Minibinder design against a Neobacillus drentensis SET domain-containing protein

This site on the SET domain-containing protein from Neobacillus drentensis mixes exposed aromatic and aliphatic side chains with acids and lysines. A binder has to cover the greasy parts while giving nearby polar groups a partner or access to water.

Target sequence: MELFEVGECKYGRGIFATRNIYKGELIHEAPVIISPSSEYKKLKKTIFIEYVFWWGEDLEECALALGYGSLFNHSYTPNALYKLNLAQKTIDIYAHTDIKEGEEIMINYNGDPFDQTPVWFDVH

Starting design, an 80-residue minibinder: QKSSSSSKAKRSQYSASMNKALGKFRKLVKKLKKKGKLTQSVANIYHQIKYFDDLTASEFEYYFDNHLKDSIKRFIKKYQ

Predicted structure:
């Protein structure tokens, strides 16, 4: 059992801590499917645009997270963060702060937990 | 080749200030790529601009003014 579980929240499903998680702990290693950025033109017309991570050293590829990676919801004040593991082809999610049992685990989709740039799920 | 005629025609319809900001942003992205410092948030805006072909020039200018301009200016200042 992972140290998290899928639960229901206001906007559908989310990821919730099943125990206290301490800052810096690895929460999840989500494998990715990678495609050329040219496929973005098709993805942006679907719900999958909300789940695209830019991938590669120059961020010119698209990645879709597998496992539980696409179920972590966005927050501008997140308790978790993600990093691209290019060598293993995973998105690795770490605790950004201490996370109490039962708390929703949330990431900033901009990558940097302090980035306030608006996320644009529906403006295409 | 694929982007030159369509994107060029739309750029001629944008305001001078918009084209200046877009030009500075493109230079910023190039600089950040060369240094290995491009971020998800900058990349997200970069790709939105790169693949905006499904909007008319006026629709994209409206989108730029309301959703991209402030973030672009902030990134230009941050990485100056």
């Amino acid at each position: 059992m992972e140290l998290f579980e899928v639960g229901e929240c206001k906007y559908g499903r989310g990821i919730f801590a099943t125990r206290n998680i301490y800052k810096g702990e690895l929460i999840h290693e989500a494998p990715v499917i990678i495609s050329p950025s040219s496929e973005y033109k098709k993805l942006k017309k679907t719900i999958f645009i909300e789940y695209v991570f830019w991938w590669g050293e120059d961020l010119e590829e698209c990645a879709l997270a597998l496992g539980y990676g696409s179920l972590f919801n966005h927050s501008y004040t997140p308790n978790a963060l993600y990093k691209l593991n290019l060598a293993q082809k995973t998105i690795d999610i770490y605790a950004h702060t201490d996370i109490k049992e039962g708390e929703e685990i949330m990431i900033n989709y901009n990558g940097d937990p302090f980035d306030q740039t608006p996320v644009w799920f529906d403006v295409h | 080749q694929k982007s030159s005629s369509s994107s060029k025609a739309k750029r001629s319809q944008y305001s001078a200030s918009m084209n200046k900001a877009l030009g500075k942003f493109r230079k910023l992205v190039k600089k950040l790529k060369k240094k290995g410092k491009l971020t998800q948030s900058v990349a997200n805006i970069y790709h939105q601009i790169k693949y905006f072909d499904d909007l008319t020039a006026s629709e994209f200018e409206y989108y730029f003014d309301n959703h991209l301009k402030d973030s672009i200016k902030r990134f230009i200042k941050k990485y100056q």

Structures and outcomes here all come from computation, with no affinity measured. Each variant is built on, and compared with, the best design so far, called the working design. Edits always name binder residues.

1. K33S replaces a helix 2 lysine that packs and forms a salt bridge with target E60. If the binder is given K33S, it is predicted to bind no differently. Serine only grazes target D58, so the salt bridge seems dispensable. The edit is not kept.

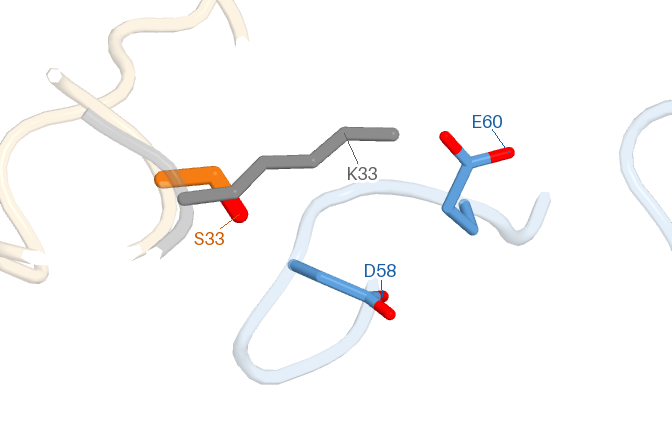
K33S near target D58 and E60, with the old side chain gray, the new one orange and target residues blue. Each close-up shows one of several predicted models, with close polar atoms joined by dashes; a bond that most other predictions lack is treated as absent in the text.

2. K50H+F52L changes a helix 3 lysine paired with target E60 and a loop phenylalanine that brushes target K44. Introducing the pair is predicted to leave binding intact. H50 has no lasting contact and L52 still brushes K44, suggesting that this salt bridge also contributes little. Neither edit is kept.

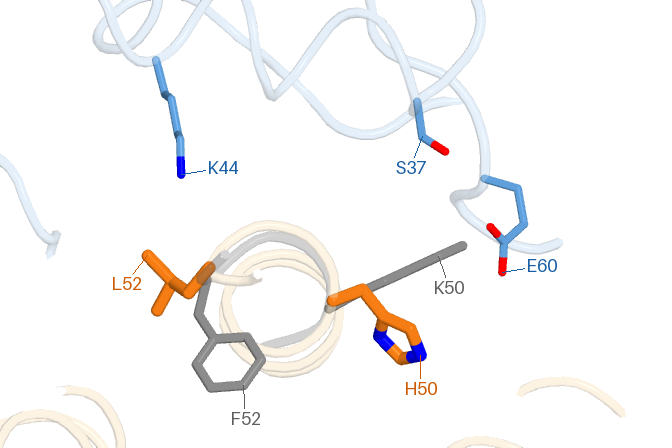
K50H+F52L with target S37, K44 and E60.

3. I45K+Q48N alters two helix 3 residues: I45 has no stable target contact, and Q48 rests on target W120. The predicted verdict is severe impairment. The complex cannot be modelled reliably, so the cause is uncertain. Lysine might disturb the binder's own packing, or the shorter asparagine might fall short of W120. Both are dropped.

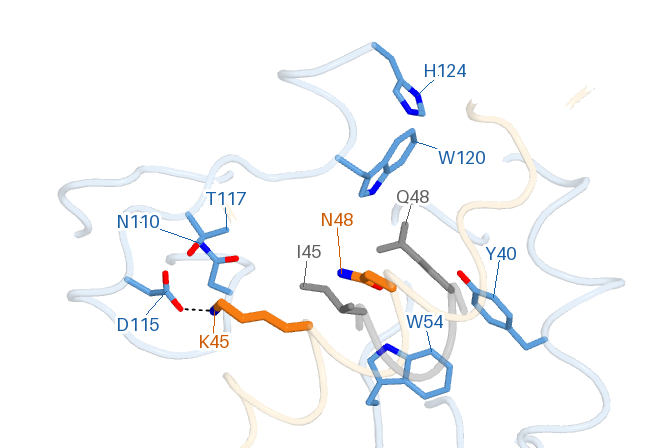
I45K+Q48N with target Y40, W54, N110, D115, T117, W120 and H124.

4. Q40F+D54Q replaces a helix 3 glutamine that hydrogen-bonds to the backbone of target W54 and packs on target W54, Y82 and N110, plus a loop aspartate paired with target K44. This variant is predicted to bind worse. No dependable pose emerges, and the loss of either polar interaction could be responsible. Both are dropped.

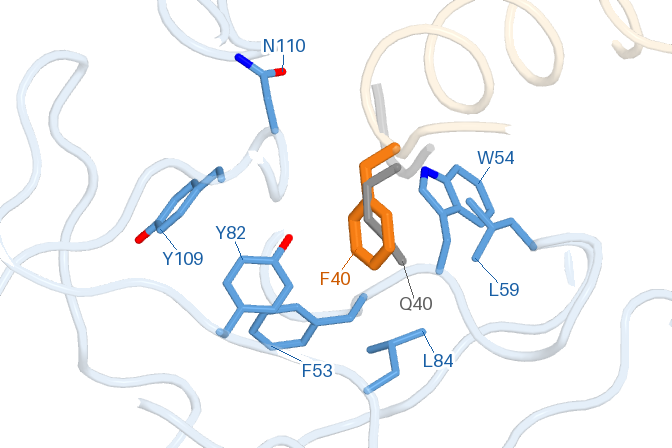
Q40F with target F53, W54, L59, Y82, L84, Y109 and N110.

5. Q40M changes that same glutamine, with its hydrogen bond to the target W54 backbone. Given Q40M, the binder is expected to bind about as well. Methionine packs on target W54, L84 and N110; binder N44 gains a hydrogen bond to W54 and binder A43 loses contact with it. The gains may offset the losses in this setting. The edit is not kept.

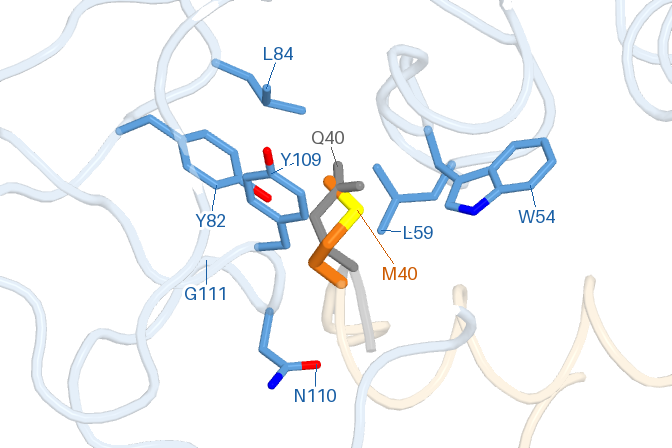
Q40M with target W54, L59, Y82, L84, Y109, N110 and G111.

6. A43E replaces a helix 3 alanine lying against target W54 and L59. Introducing A43E is expected to lower binding. Glutamate touches the same residues, binder N44 bonds to W54 and binder H47 gains packing on target Y40, but H47 loses target L59 and E60, and binder K50 loses its salt bridge. A larger, charged group probably fits poorly on this hydrophobic patch. The edit is dropped.

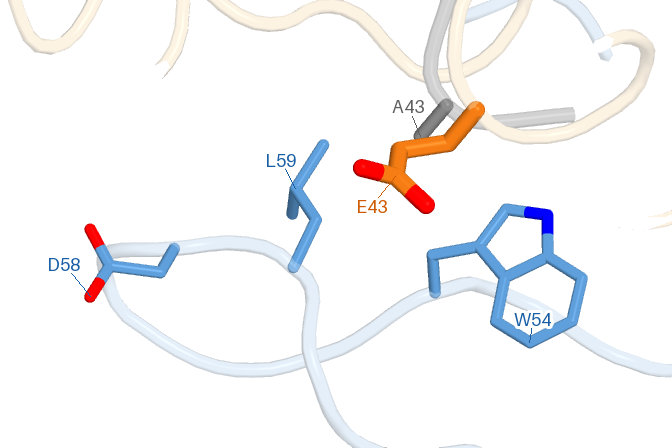
A43E with target W54, D58 and L59.

7. K33I changes the lysine paired with target E60. If it is introduced, the predicted verdict is no change. Isoleucine packs on target D58, again suggesting that a positive charge is optional here. The edit is not kept.

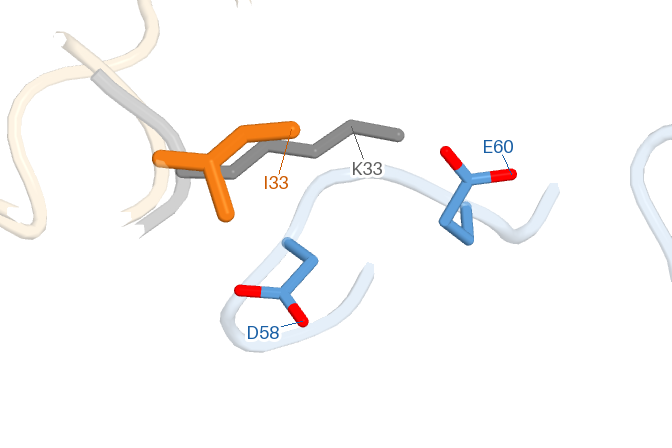
K33I with target D58 and E60.

8. D53N neutralizes a loop aspartate that grazes target K41. The D53N variant is predicted to bind about equally. Asparagine makes no persistent contact, while binder D54 gains a salt bridge to target K45. Position 53 appears peripheral, and the edit is not kept.

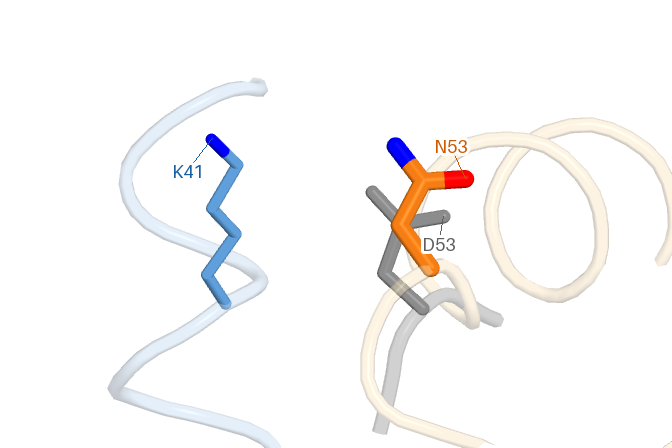
D53N with target K41.

9. L38M replaces a loop leucine that packs on target L59. With L38M, the binder is predicted to bind better. Methionine reaches target D58 as well as L59, and binder N44 hydrogen-bonds to target W54. The longer, flexible side chain may fit this loop more closely; the N44 bond is an incomplete explanation, since it also appears in variants 5 and 6. L38M joins the working design.

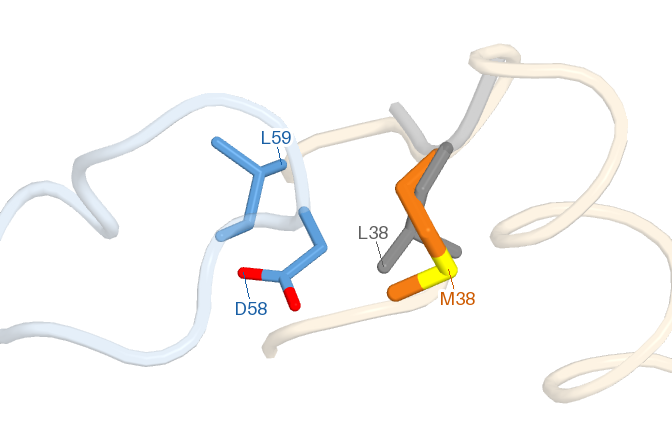
L38M with target D58 and L59.

10. Y46E+H67Q changes a helix 3 tyrosine hydrogen-bonded to target E60 and a helix 4 histidine now resting on target V123. Introducing both is predicted to leave binding much as it is. E46 sits near the like-charged E60, and Q67 has no regular contact. The contacts do not explain why this is tolerated. Neither edit is kept.

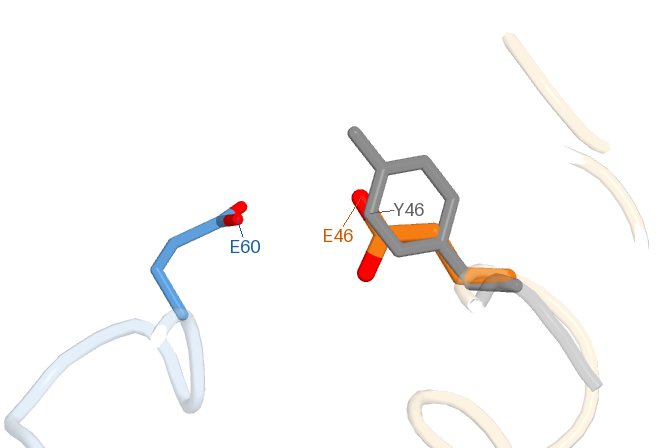
Y46E with target E60.

11. H47F+F52S replaces a helix 3 histidine that packs on target W54 and E60 and hydrogen-bonds to the target L59 backbone, plus the phenylalanine brushing target K44. The predicted verdict is improvement. F47 gives up the hydrogen bond but packs on target S37, W54 and E60. S52 still grazes K44, and binder K33 loses contact with target D58. A nonpolar ring beside the tryptophan is a plausible reason, though neither edit is tested alone. Both join the working design.

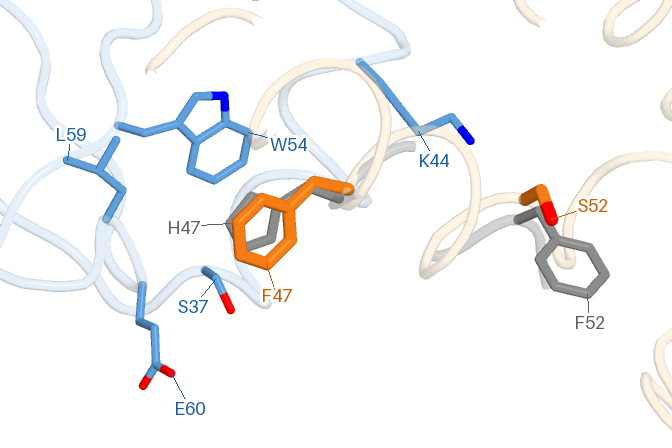
H47F+F52S with target S37, K44, W54, L59 and E60.

12. F75P replaces a helix 4 phenylalanine that packs on target T117. This variant is predicted to bind far worse. Proline has no lasting target contact and the binder shifts: its D54 loses the salt bridge to target K44, while its K33 regains target D58. Proline lacks a backbone NH and likely distorts the helix, besides removing the aromatic packing. The edit is dropped.

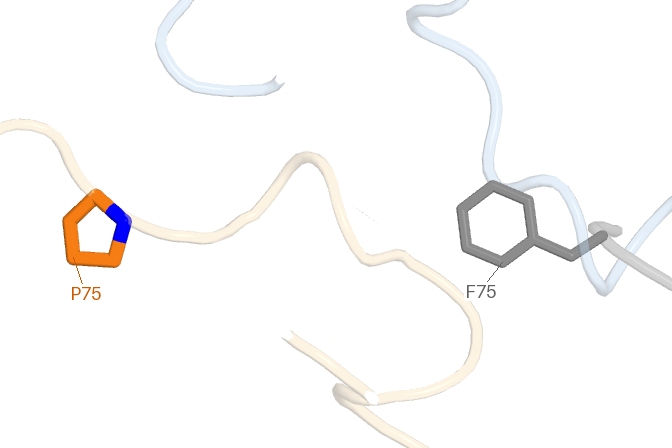
F75P, with the old binder laid onto the new pose and no target residue close enough to draw.

13. Q40F changes only the glutamine bonded to the target W54 backbone. Given Q40F, the binder is expected to bind much worse. The ring packs on target F53, W54, L59, Y82, L84 and N110, but cannot make the hydrogen bond. Broader packing apparently does not pay for a stranded backbone group and possible crowding. The edit is dropped.

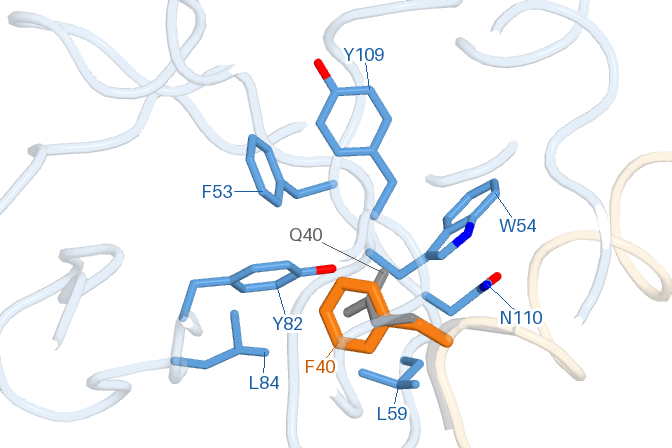
Q40F with target F53, W54, L59, Y82, L84, Y109 and N110.

14. Q40M replaces the same hydrogen-bonding glutamine, now in a design carrying M38, F47 and S52. Introducing it is predicted to lower binding. Methionine touches the same residues as F40 and also lacks the backbone bond. Binder N44 already bonds to target W54, so one possible compensation from variant 5 is no longer there to gain. The edit is dropped.

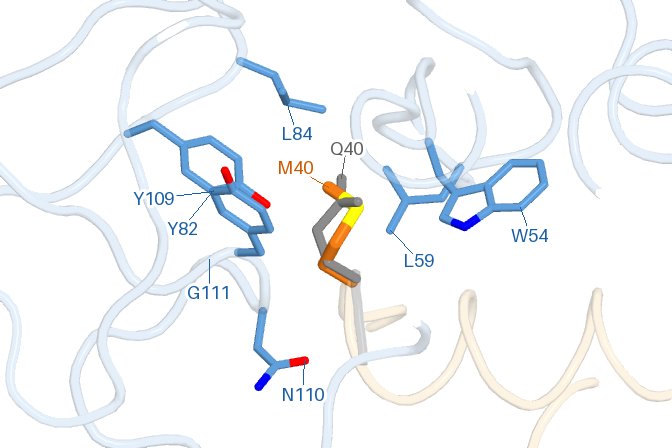
Q40M with target W54, L59, Y82, L84, Y109, N110 and G111.

15. D54Y replaces the loop aspartate that pairs with target K44 and packs on target K45. The predicted verdict is severe impairment. Tyrosine rests on K44 without a salt bridge, suggesting that these lysines need an opposite charge more than a ring. The edit is dropped.

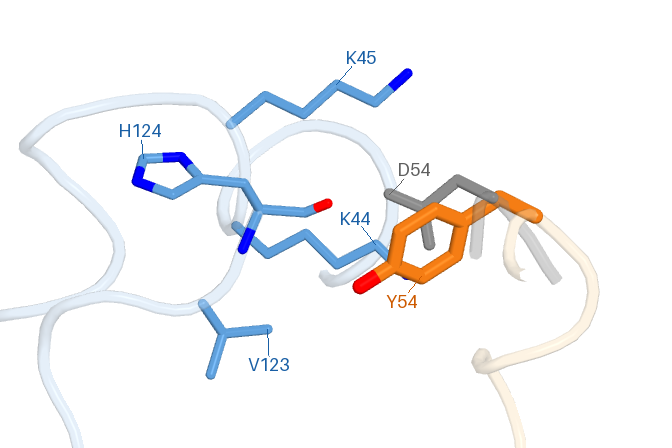
D54Y with target K44, K45, V123 and H124.

16. Y63L changes a helix 4 tyrosine that skims target W120. The Y63L variant is expected to bind about equally. Leucine packs on W120, but the closer contact seems to add little. The edit is not kept.

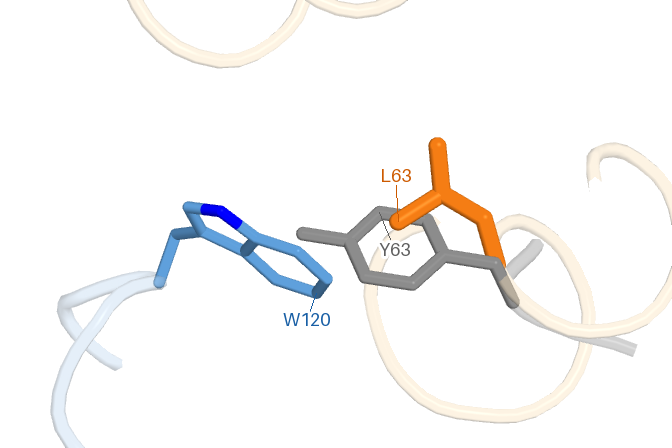
Y63L with target W120.

17. F47Y+D54Q alters the ring on target S37, W54 and E60 and the aspartate at target K44 and K45. Given both, the binder is predicted to bind far worse. Y47 keeps S37 and W54 and hydrogen-bonds to the target L59 backbone, but loses E60; Q54 only grazes target K41. The lost salt bridge is a suspect, consistent with variants 4 and 15, although the added hydroxyl may also cost something. Both are dropped.

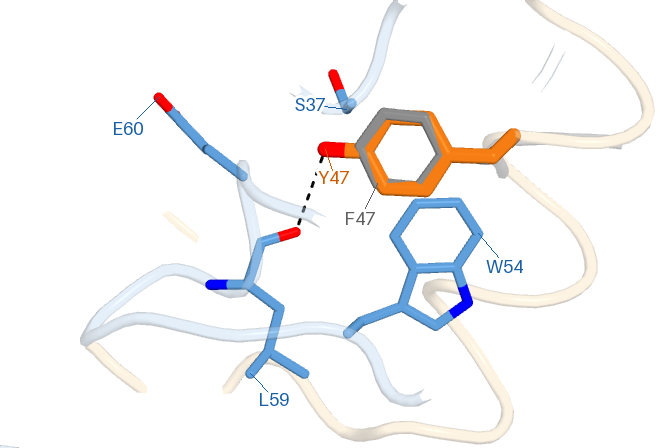
F47Y with target S37, W54, L59 and E60.

18. K33D reverses the charge of the lysine paired with target E60. Introducing K33D is expected to lower binding. Aspartate lies close to both target D58 and E60. Since uncharged residues are tolerated here in earlier variants, repulsion is a likelier cause than the missing salt bridge. The edit is dropped.

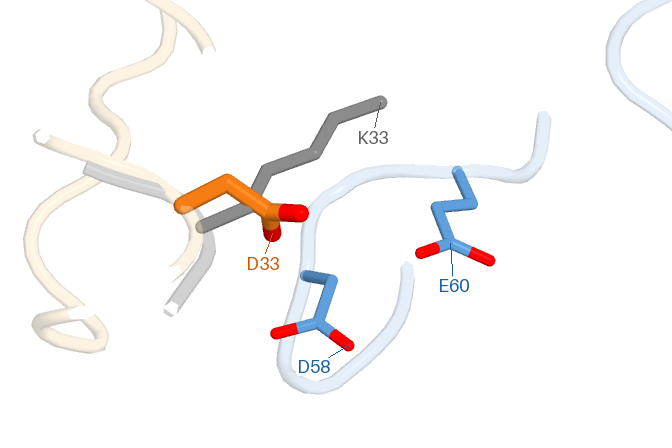
K33D with target D58 and E60.

The best design overall is variant 11, carrying L38M+H47F+F52S. Its interface is modelled with confidence, and it is predicted to bind far better than the starting design.

Final sequence: QKSSSSSKAKRSQYSASMNKALGKFRKLVKKLKKKGKMTQSVANIYFQIKYSDDLTASEFEYYFDNHLKDSIKRFIKKYQ

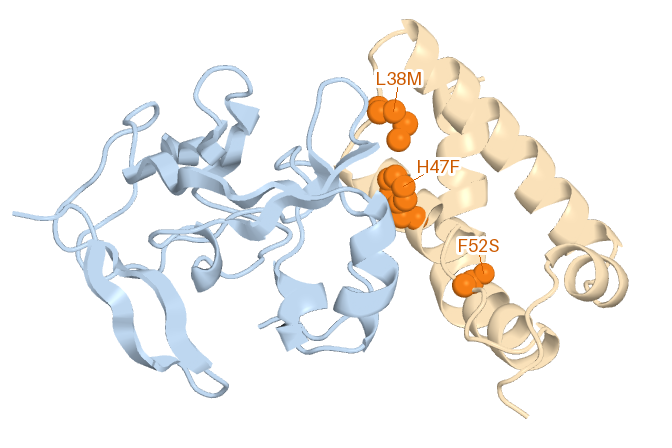
The final complex, with the target pale blue, the binder pale orange and side chains that differ from the start as orange spheres.

The predictions favor a binder that covers target W54 and L59 with nonpolar side chains: methionine at 38, a small alanine at 43 and phenylalanine at 47, the last supported only together with S52. They also favor two polar anchors, glutamine at 40 for the target W54 backbone and aspartate at 54 for target K44. Binder F75 on target T117 and Q48 on target W120 look worth retaining, though those tests mix in other effects. Binder S41 and Y51 hydrogen-bond to target D115 and S37 respectively, but are untested.

Individual salt bridges to target E60 appear optional. The predictions disfavor an acid at binder position 33 or 43, proline at 75, and trading either polar anchor for hydrophobic bulk, even when that adds contacts.